# Mutating a nanobody against PrtN

The target is PrtN, the transcriptional regulator of pyocin genes from Gammaproteobacteria.

Target sequence: MPRQETVELVYRIFGDVLVPLEQVRERWFRNLNKENFSKALACGRIALPVTTLDDSHKAMQFVALDHLAAYVDQRANQAG

Starting nanobody, numbered sequentially along the chain: QVQLVESGGGLVQAGGSLRLSCGASGTTHGIYYMGWYRQASGKQRELVASIFSNRVKLYADSVKGRFTISRDNAKNTVYLQMNSLKPEDTAVYYCKAARRVGSIITIYWGQGTQVTVSS

Predicted complex (target, then binder):
């Protein structure tokens, strides 16, 4: 479960509760191009659930803010 | 599907209080997020307050210390207690819910309730 302060921090970074996947890549995973980022997500090396909106026939992809905050907390605990 | 119904808006003098309610009905399992957004005339819709199913809360800086979000799980209802209201809080307030089933999130919006704060 993400900490309150992490949710607030991540919201200030991205400004939305659903963050487009490309924004996540650009801000946190710029060392990976789009193809390698997608592969890392698909194989689980980057533990971020990817979601789509119910009404879209095109697979626009997002990451929910609570999952981004949890990712940050998990990485901080491991580094710690 | 999920239906959201807001209530509690109205006209109030600056410094006053209002309590908004948003009831969720229909297929409510999987709702992990409920929140309040507002839109003043001519402006973009902005987040006011939100509450996640794990009880984490998020507030806009402009309302911290004045507004409190809470949830009654038994009624599938979220509340926004608005104290020390200012004219700049005048807006249509919208309830939002996000339901997660597997890898798909569905967003639901209420129709809005007007809050007007007079000086």
């Amino acid at each position: 479960m993400p900490r309150q302060e992490t949710v607030e921090l991540v919201y200030r970074i991205f400004g939305d509760v659903l963050v487009p996947l490309e924004q996540v890549r650009e801000r946190w995973f710029r060392n990976l191009n789009k193809e390698n980022f997608s592969k890392a997500l698909a194989c689980g090396r980057i533990a971020l659930p990817v979601t789509t909106l119910d009404d879209s026939h095109k697979a626009m992809q997002f990451v929910a803010l609570d999952h981004l905050a949890a990712y940050v907390d998990q990485r901080a605990n491991q580094a710690g | 599907q999920v239906q959201l119904v807001e209530s509690g808006g109205g006209l109030v003098q600056a410094g006053g209080s209002l309590r908004l309610s948003c009831g969720a009905s229909g297929t409510t399992h999987g709702i992990y997020y409920m929140g309040w957004y507002r839109q003043a005339s001519g402006k973009q819709r902005e987040l006011v307050a939100s509450i996640f199913s794990n009880r984490v809360k998020l507030y806009a800086d402009s309302v911290k210390g004045r507004f409190t979000i809470s949830r009654d799980n038994a009624k599938n209802t979220v509340y926004l207690q608005m104290n020390s209201l200012k004219p700049e809080d005048t807006a249509v307030y919208y309830c939002k819910a996000a339901r997660r089933v597997g890898s798909i999130i569905t967003i639901y919006w209420g129709q809005g309730t007007q809050v007007t704060v007079s000086s």

All structures and binding outcomes here were predicted by a model, not measured.

## Candidate 1

Lys57Tyr/Leu58Glu, in CDR2, made the nanobody a poorer predicted binder than the starting baseline. Lys57 had hydrogen-bonded through its backbone to target Gln4, while Leu58 rested against target Glu8 and Tyr11. The mutant could not be placed reliably, but a glutamate beside Glu8 might be repelled.

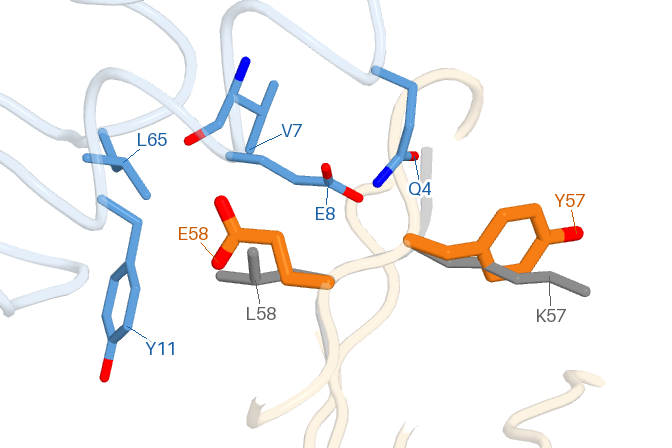
Leu58Glu/Lys57Tyr laid onto the baseline pose near target Gln4, Glu8 and Tyr11, with old side chains gray, new ones orange and target residues blue. The close-ups each come from a single predicted structure, whose polar contacts are dashed; the discussion ignores those that don't recur across predictions.

## Candidate 2

Lys57Arg/Leu58Tyr also gave a poorer predicted binder, with an uncertain pose. Arginine preserved the charge at 57, so suspicion fell on 58, where leucine may suit the target helix better than either polar replacement.

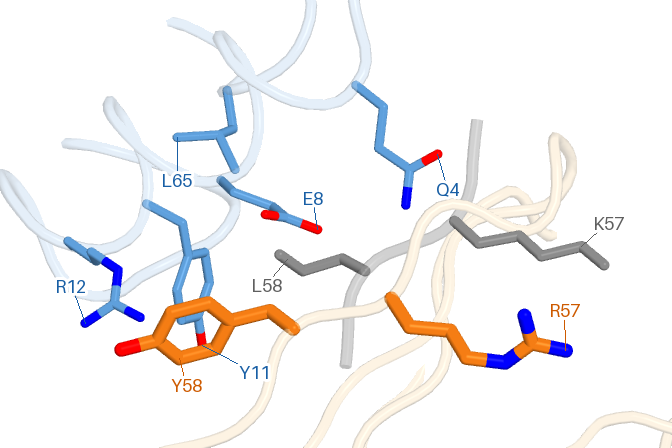
Leu58Tyr/Lys57Arg beside target Gln4, Glu8, Tyr11 and Arg12.

## Candidate 3

With Asn54Asp/Ile105Val, the design was a poorer predicted binder. In CDR2, Asn54 had touched target Met1. In CDR3, Ile105 had lain against target Thr51 and made backbone hydrogen bonds to Thr52 and Asp54. No dependable pose emerged to show whether the added charge or the shorter side chain mattered.

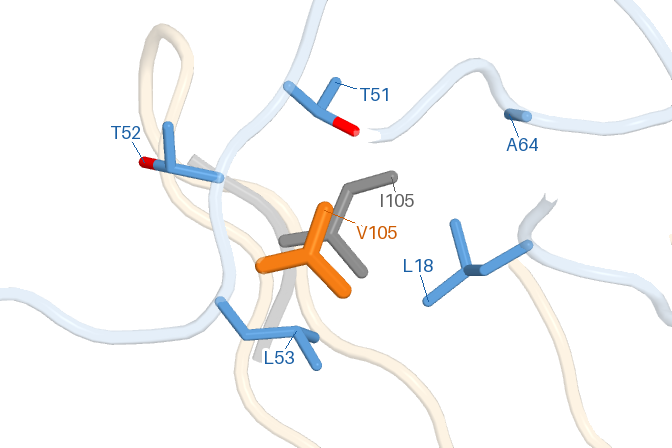
Ile105Val near target Leu18, Thr51, Thr52 and Leu53.

## Candidate 4

Tyr33Lys/Val56Ile produced a poorer predicted binder. Tyr33, in CDR1, had covered target Val17, and Val56 had met target Gln4 and Val7. The new pose was unresolved, though trading an aromatic ring for a charge beside a valine plausibly cost nonpolar contact.

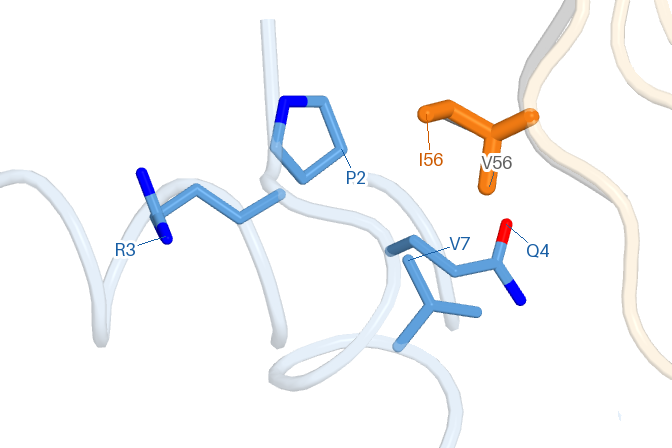
Val56Ile laid onto the baseline pose near target Pro2, Gln4 and Val7.

## Candidate 5

The Leu58Met/Thr106Leu mutant was a poorer predicted binder and found no convincing placement. Flexible methionine replaced the branched leucine against target Glu8 and Tyr11, while a hydrophobic residue replaced the threonine beside target Asp54. Either could have been responsible.

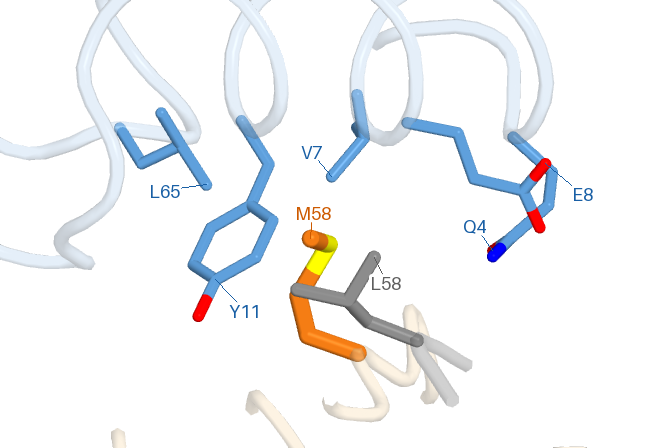
Leu58Met beside target Val7, Glu8 and Tyr11.

## Candidate 6

Asn54Ala/Thr106Lys yielded a poorer predicted binder. Alanine shortened the side chain that had reached target Met1. Lysine could in principle have paired with Thr106's neighbor, target Asp54, but the pose was too uncertain to support a salt bridge.

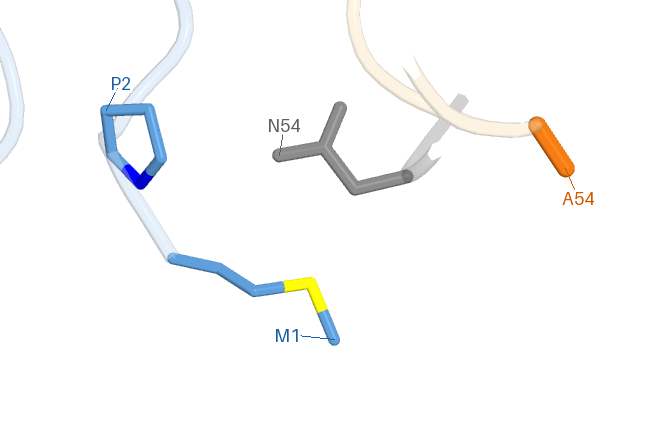
Asn54Ala laid onto the baseline pose near target Met1 and Pro2.

## Candidate 7

Phe52Val/Ser103Thr left the nanobody a poorer predicted binder, without a trustworthy pose. Phe52 had leaned on target Asp66, and Ser103 had paired backbones with target Thr52. Threonine could still offer that backbone bond, making the loss of the large ring the more obvious suspect.

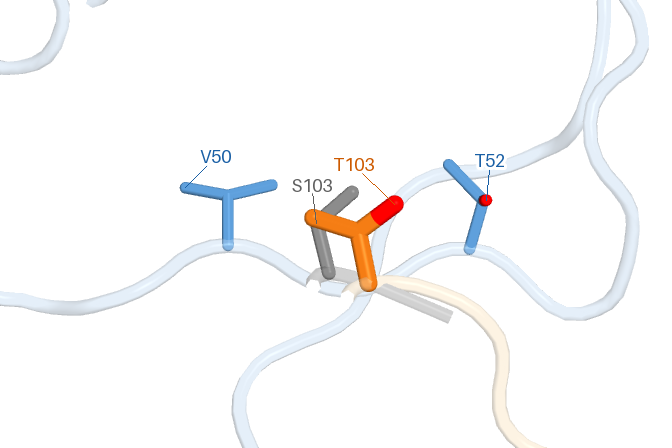
Ser103Thr beside target Val50 and Thr52.

## Candidate 8

Lys57Leu/Ile104Arg was a poorer predicted binder too, so the starting design remained the baseline. The mutations removed a charge where the backbone had bonded to target Gln4 and added one where Ile104 had touched target Asp54. Arginine seemed chemically suited to that aspartate, but no reliable complex appeared.

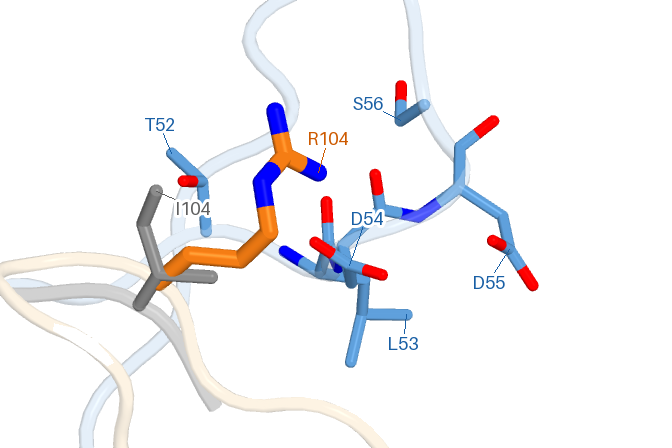
Ile104Arg laid onto the baseline pose near target Leu53, Asp54 and Asp55.

## Candidate 9

Val56Trp/Ile105Thr gave a far better predicted binder and became the baseline. Trp56 kept valine's contacts with target Gln4 and Val7, extended to Met1 and Pro2, and hydrogen-bonded to the Pro2 backbone. Thr105 gained hydrogen bonds to target Thr51 and a contact with Leu53, keeping the backbone bond to Thr52 but not the one to Asp54.

Threonine is branched like isoleucine but carries a hydroxyl, which probably suited this partly polar loop. The gain belonged to the pair, and came despite binder Lys64 losing its salt bridge to target Glu8.

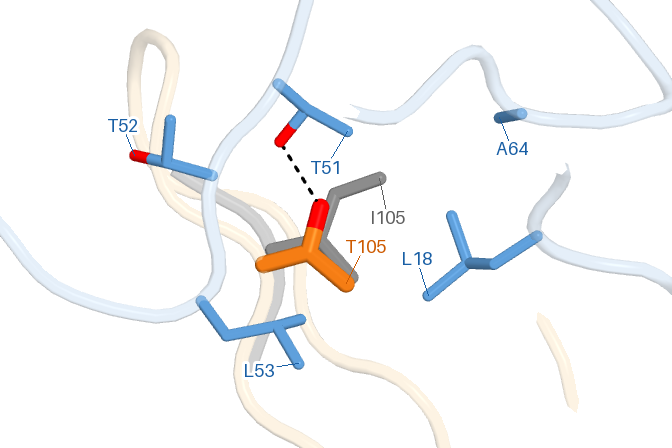
Ile105Thr near target Thr51, Thr52 and Leu53.

## Candidate 10

Tyr33Trp/Leu58Phe made a far poorer predicted binder. Trp33 still met target Val17, but Phe58 touched only target Glu8, whereas leucine had spanned Val7, Glu8 and Tyr11. A rigid ring may have fitted this helical surface badly, although the larger residue at 33 could have contributed.

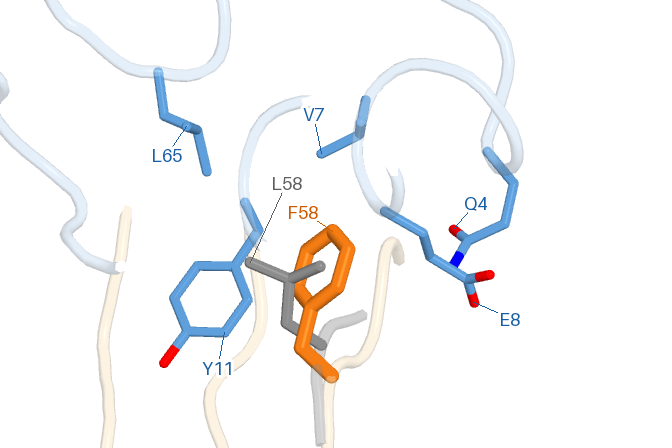
Leu58Phe beside target Val7, Glu8 and Tyr11.

## Candidate 11

The CDR3 pair Lys96Arg/Ile107Val resulted in a poorer predicted binder. Lys96 had only grazed target Val17, whereas Arg96 formed a salt bridge with target Asp16. Val107, like isoleucine, just brushed target Leu18 and Leu53. Binder Ile104 lost touch with target Asp55, but Thr105 gained contacts, so the interface did not clearly explain the decline.

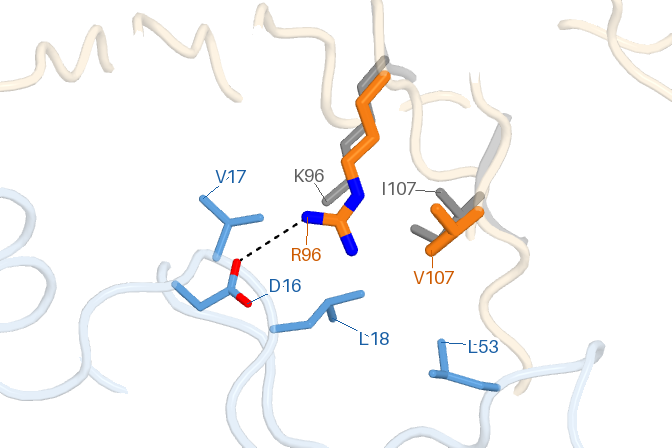
Lys96Arg/Ile107Val near target Asp16, Val17, Leu18 and Leu53.

## Candidate 12

Trp56Ile/Ser103Lys was about as good a predicted binder as the baseline, which stayed in place. Ile56 retained target Pro2, Gln4 and Val7 but gave up Met1 and the hydrogen bond to Pro2. Lys103 preserved serine's backbone bonds to target Thr51 and Thr52.

Unless lysine compensated, tryptophan's extra contacts were dispensable, hinting that Thr105 had supplied much of the earlier gain.

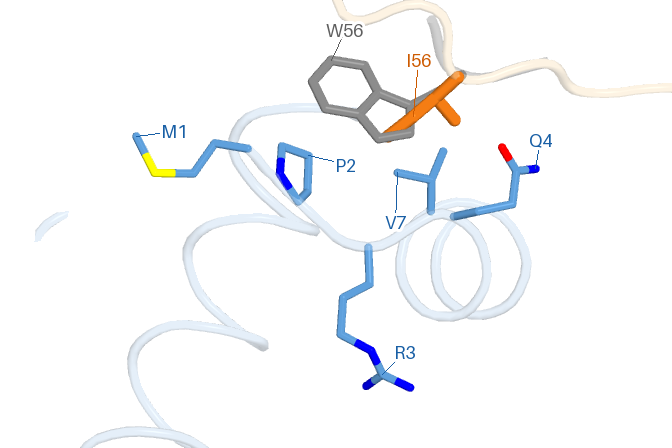
Trp56Ile near target Met1, Pro2, Gln4 and Val7.

## Candidate 13

Ala98Leu/Ile104Leu, both in CDR3, produced a better predicted binder and was carried forward. Ala98 had made no consistent contact, but the longer leucine reached target Leu18, plausibly burying more nonpolar surface. Leu104 touched target Leu53 and Asp54, where isoleucine had touched Asp54 and Asp55. Binder Ile107 also settled against target Leu53, while Arg100 lost its salt bridge to target Asp66.

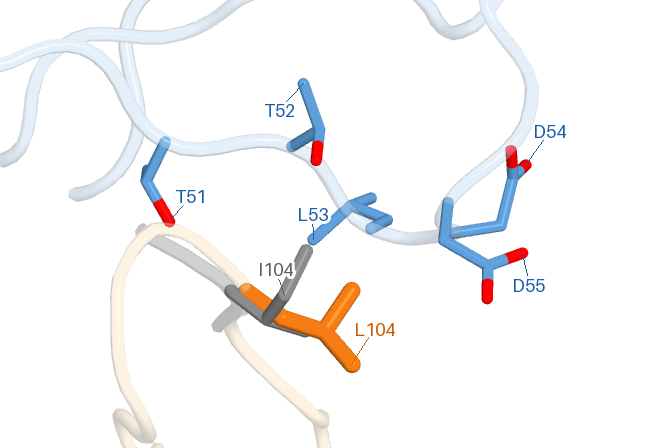
Ile104Leu beside target Leu53, Asp54 and Asp55.

## Candidate 14

With Tyr33Val/Leu104Glu, the nanobody became a far poorer predicted binder. Val33 still touched target Val17, but Glu104 lost leucine's hold on target Leu53 and Asp54, perhaps repelled by Asp54 and Asp55. Binder Phe52 also came away from target Leu65 and Asp66, so the damage may not have been confined to CDR3.

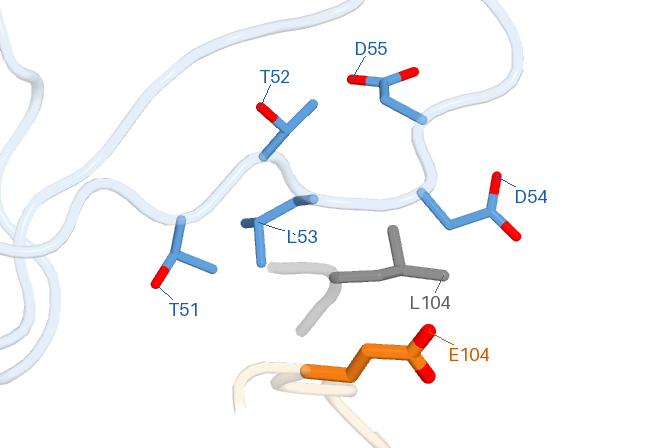
Leu104Glu beside target Leu53, Asp54 and Asp55.

## Candidate 15

Lys57Ile/Leu104Ile was a better predicted binder and took over as the baseline. Ile57 kept the backbone bond to target Gln4, and the restored Ile104 again lay against target Asp54 and Asp55. Binder Arg100 regained its salt bridge to target Asp66 and rested against His67, while binder Tyr32 also met Asp66.

Branched isoleucine may have steadied CDR2, but the contacts at 57 did not explain the gain, and neither mutation was tested alone.

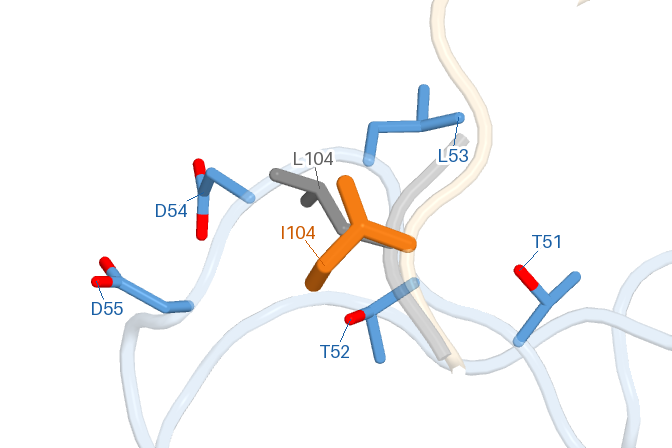
Leu104Ile beside target Leu53, Asp54 and Asp55.

## Candidate 16

Ile104His/Thr105Leu gave a far poorer predicted binder. His104 left target Asp54 and Asp55 and only skimmed Thr51 and Thr52. Leu105 touched target Leu18 and Thr51 but lost all of threonine's hydrogen bonds to Thr51 and Thr52. Backbone bonds vanished along with the hydroxyl, suggesting that this stretch of CDR3 had slipped out of alignment.

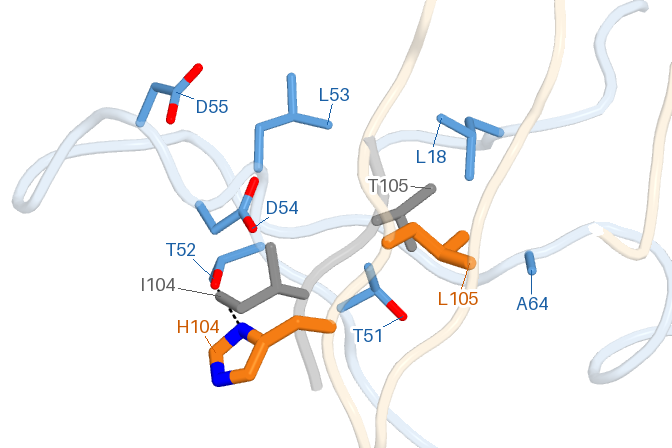
Thr105Leu/Ile104His near target Leu18, Thr51, Thr52, Asp54 and Asp55.

## The final design

Candidate 15 was the best overall, a far better predicted binder than the start, with a confidently modelled interface. It carried Val56Trp/Lys57Ile/Ala98Leu/Ile105Thr.

Final sequence: QVQLVESGGGLVQAGGSLRLSCGASGTTHGIYYMGWYRQASGKQRELVASIFSNRWILYADSVKGRFTISRDNAKNTVYLQMNSLKPEDTAVYYCKALRRVGSITTIYWGQGTQVTVSS

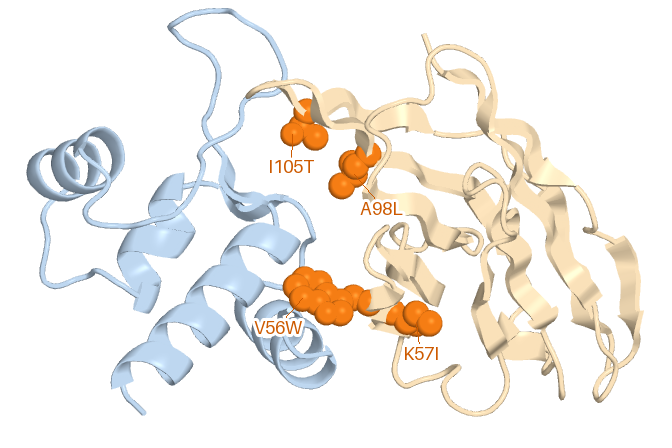
The final complex, with the target pale blue, the binder pale orange and side chains that differ from the start as orange spheres.

## What PrtN wants from a binder

Every mutation came in a pair, so single-position preferences are inferences.

Along the target loop from Thr51 to Asp55, the predictions favored backbone pairing from binder positions 103 and 105, with threonine at 105 and isoleucine or leucine at 104. Leu98 and Ile107 covered the nearby nonpolar patch of target Val17, Leu18 and Leu53.

At the target's N-terminal end, they favored a sizeable hydrophobic residue at binder position 56, isoleucine at 57, and Leu58 against target Val7, Glu8 and Tyr11. The best design also kept Tyr33 on target Val17, Phe52 on target Leu65 and Asp66, and salt bridges from Arg100 to target Asp66 and from Asp61 to target Arg12.

The predictions argued against replacing binder Leu58 or Tyr33, putting arginine, glutamate or histidine at 104, or swapping Thr105 for leucine. Adding a positive charge near a target aspartate was not enough to make a better predicted binder.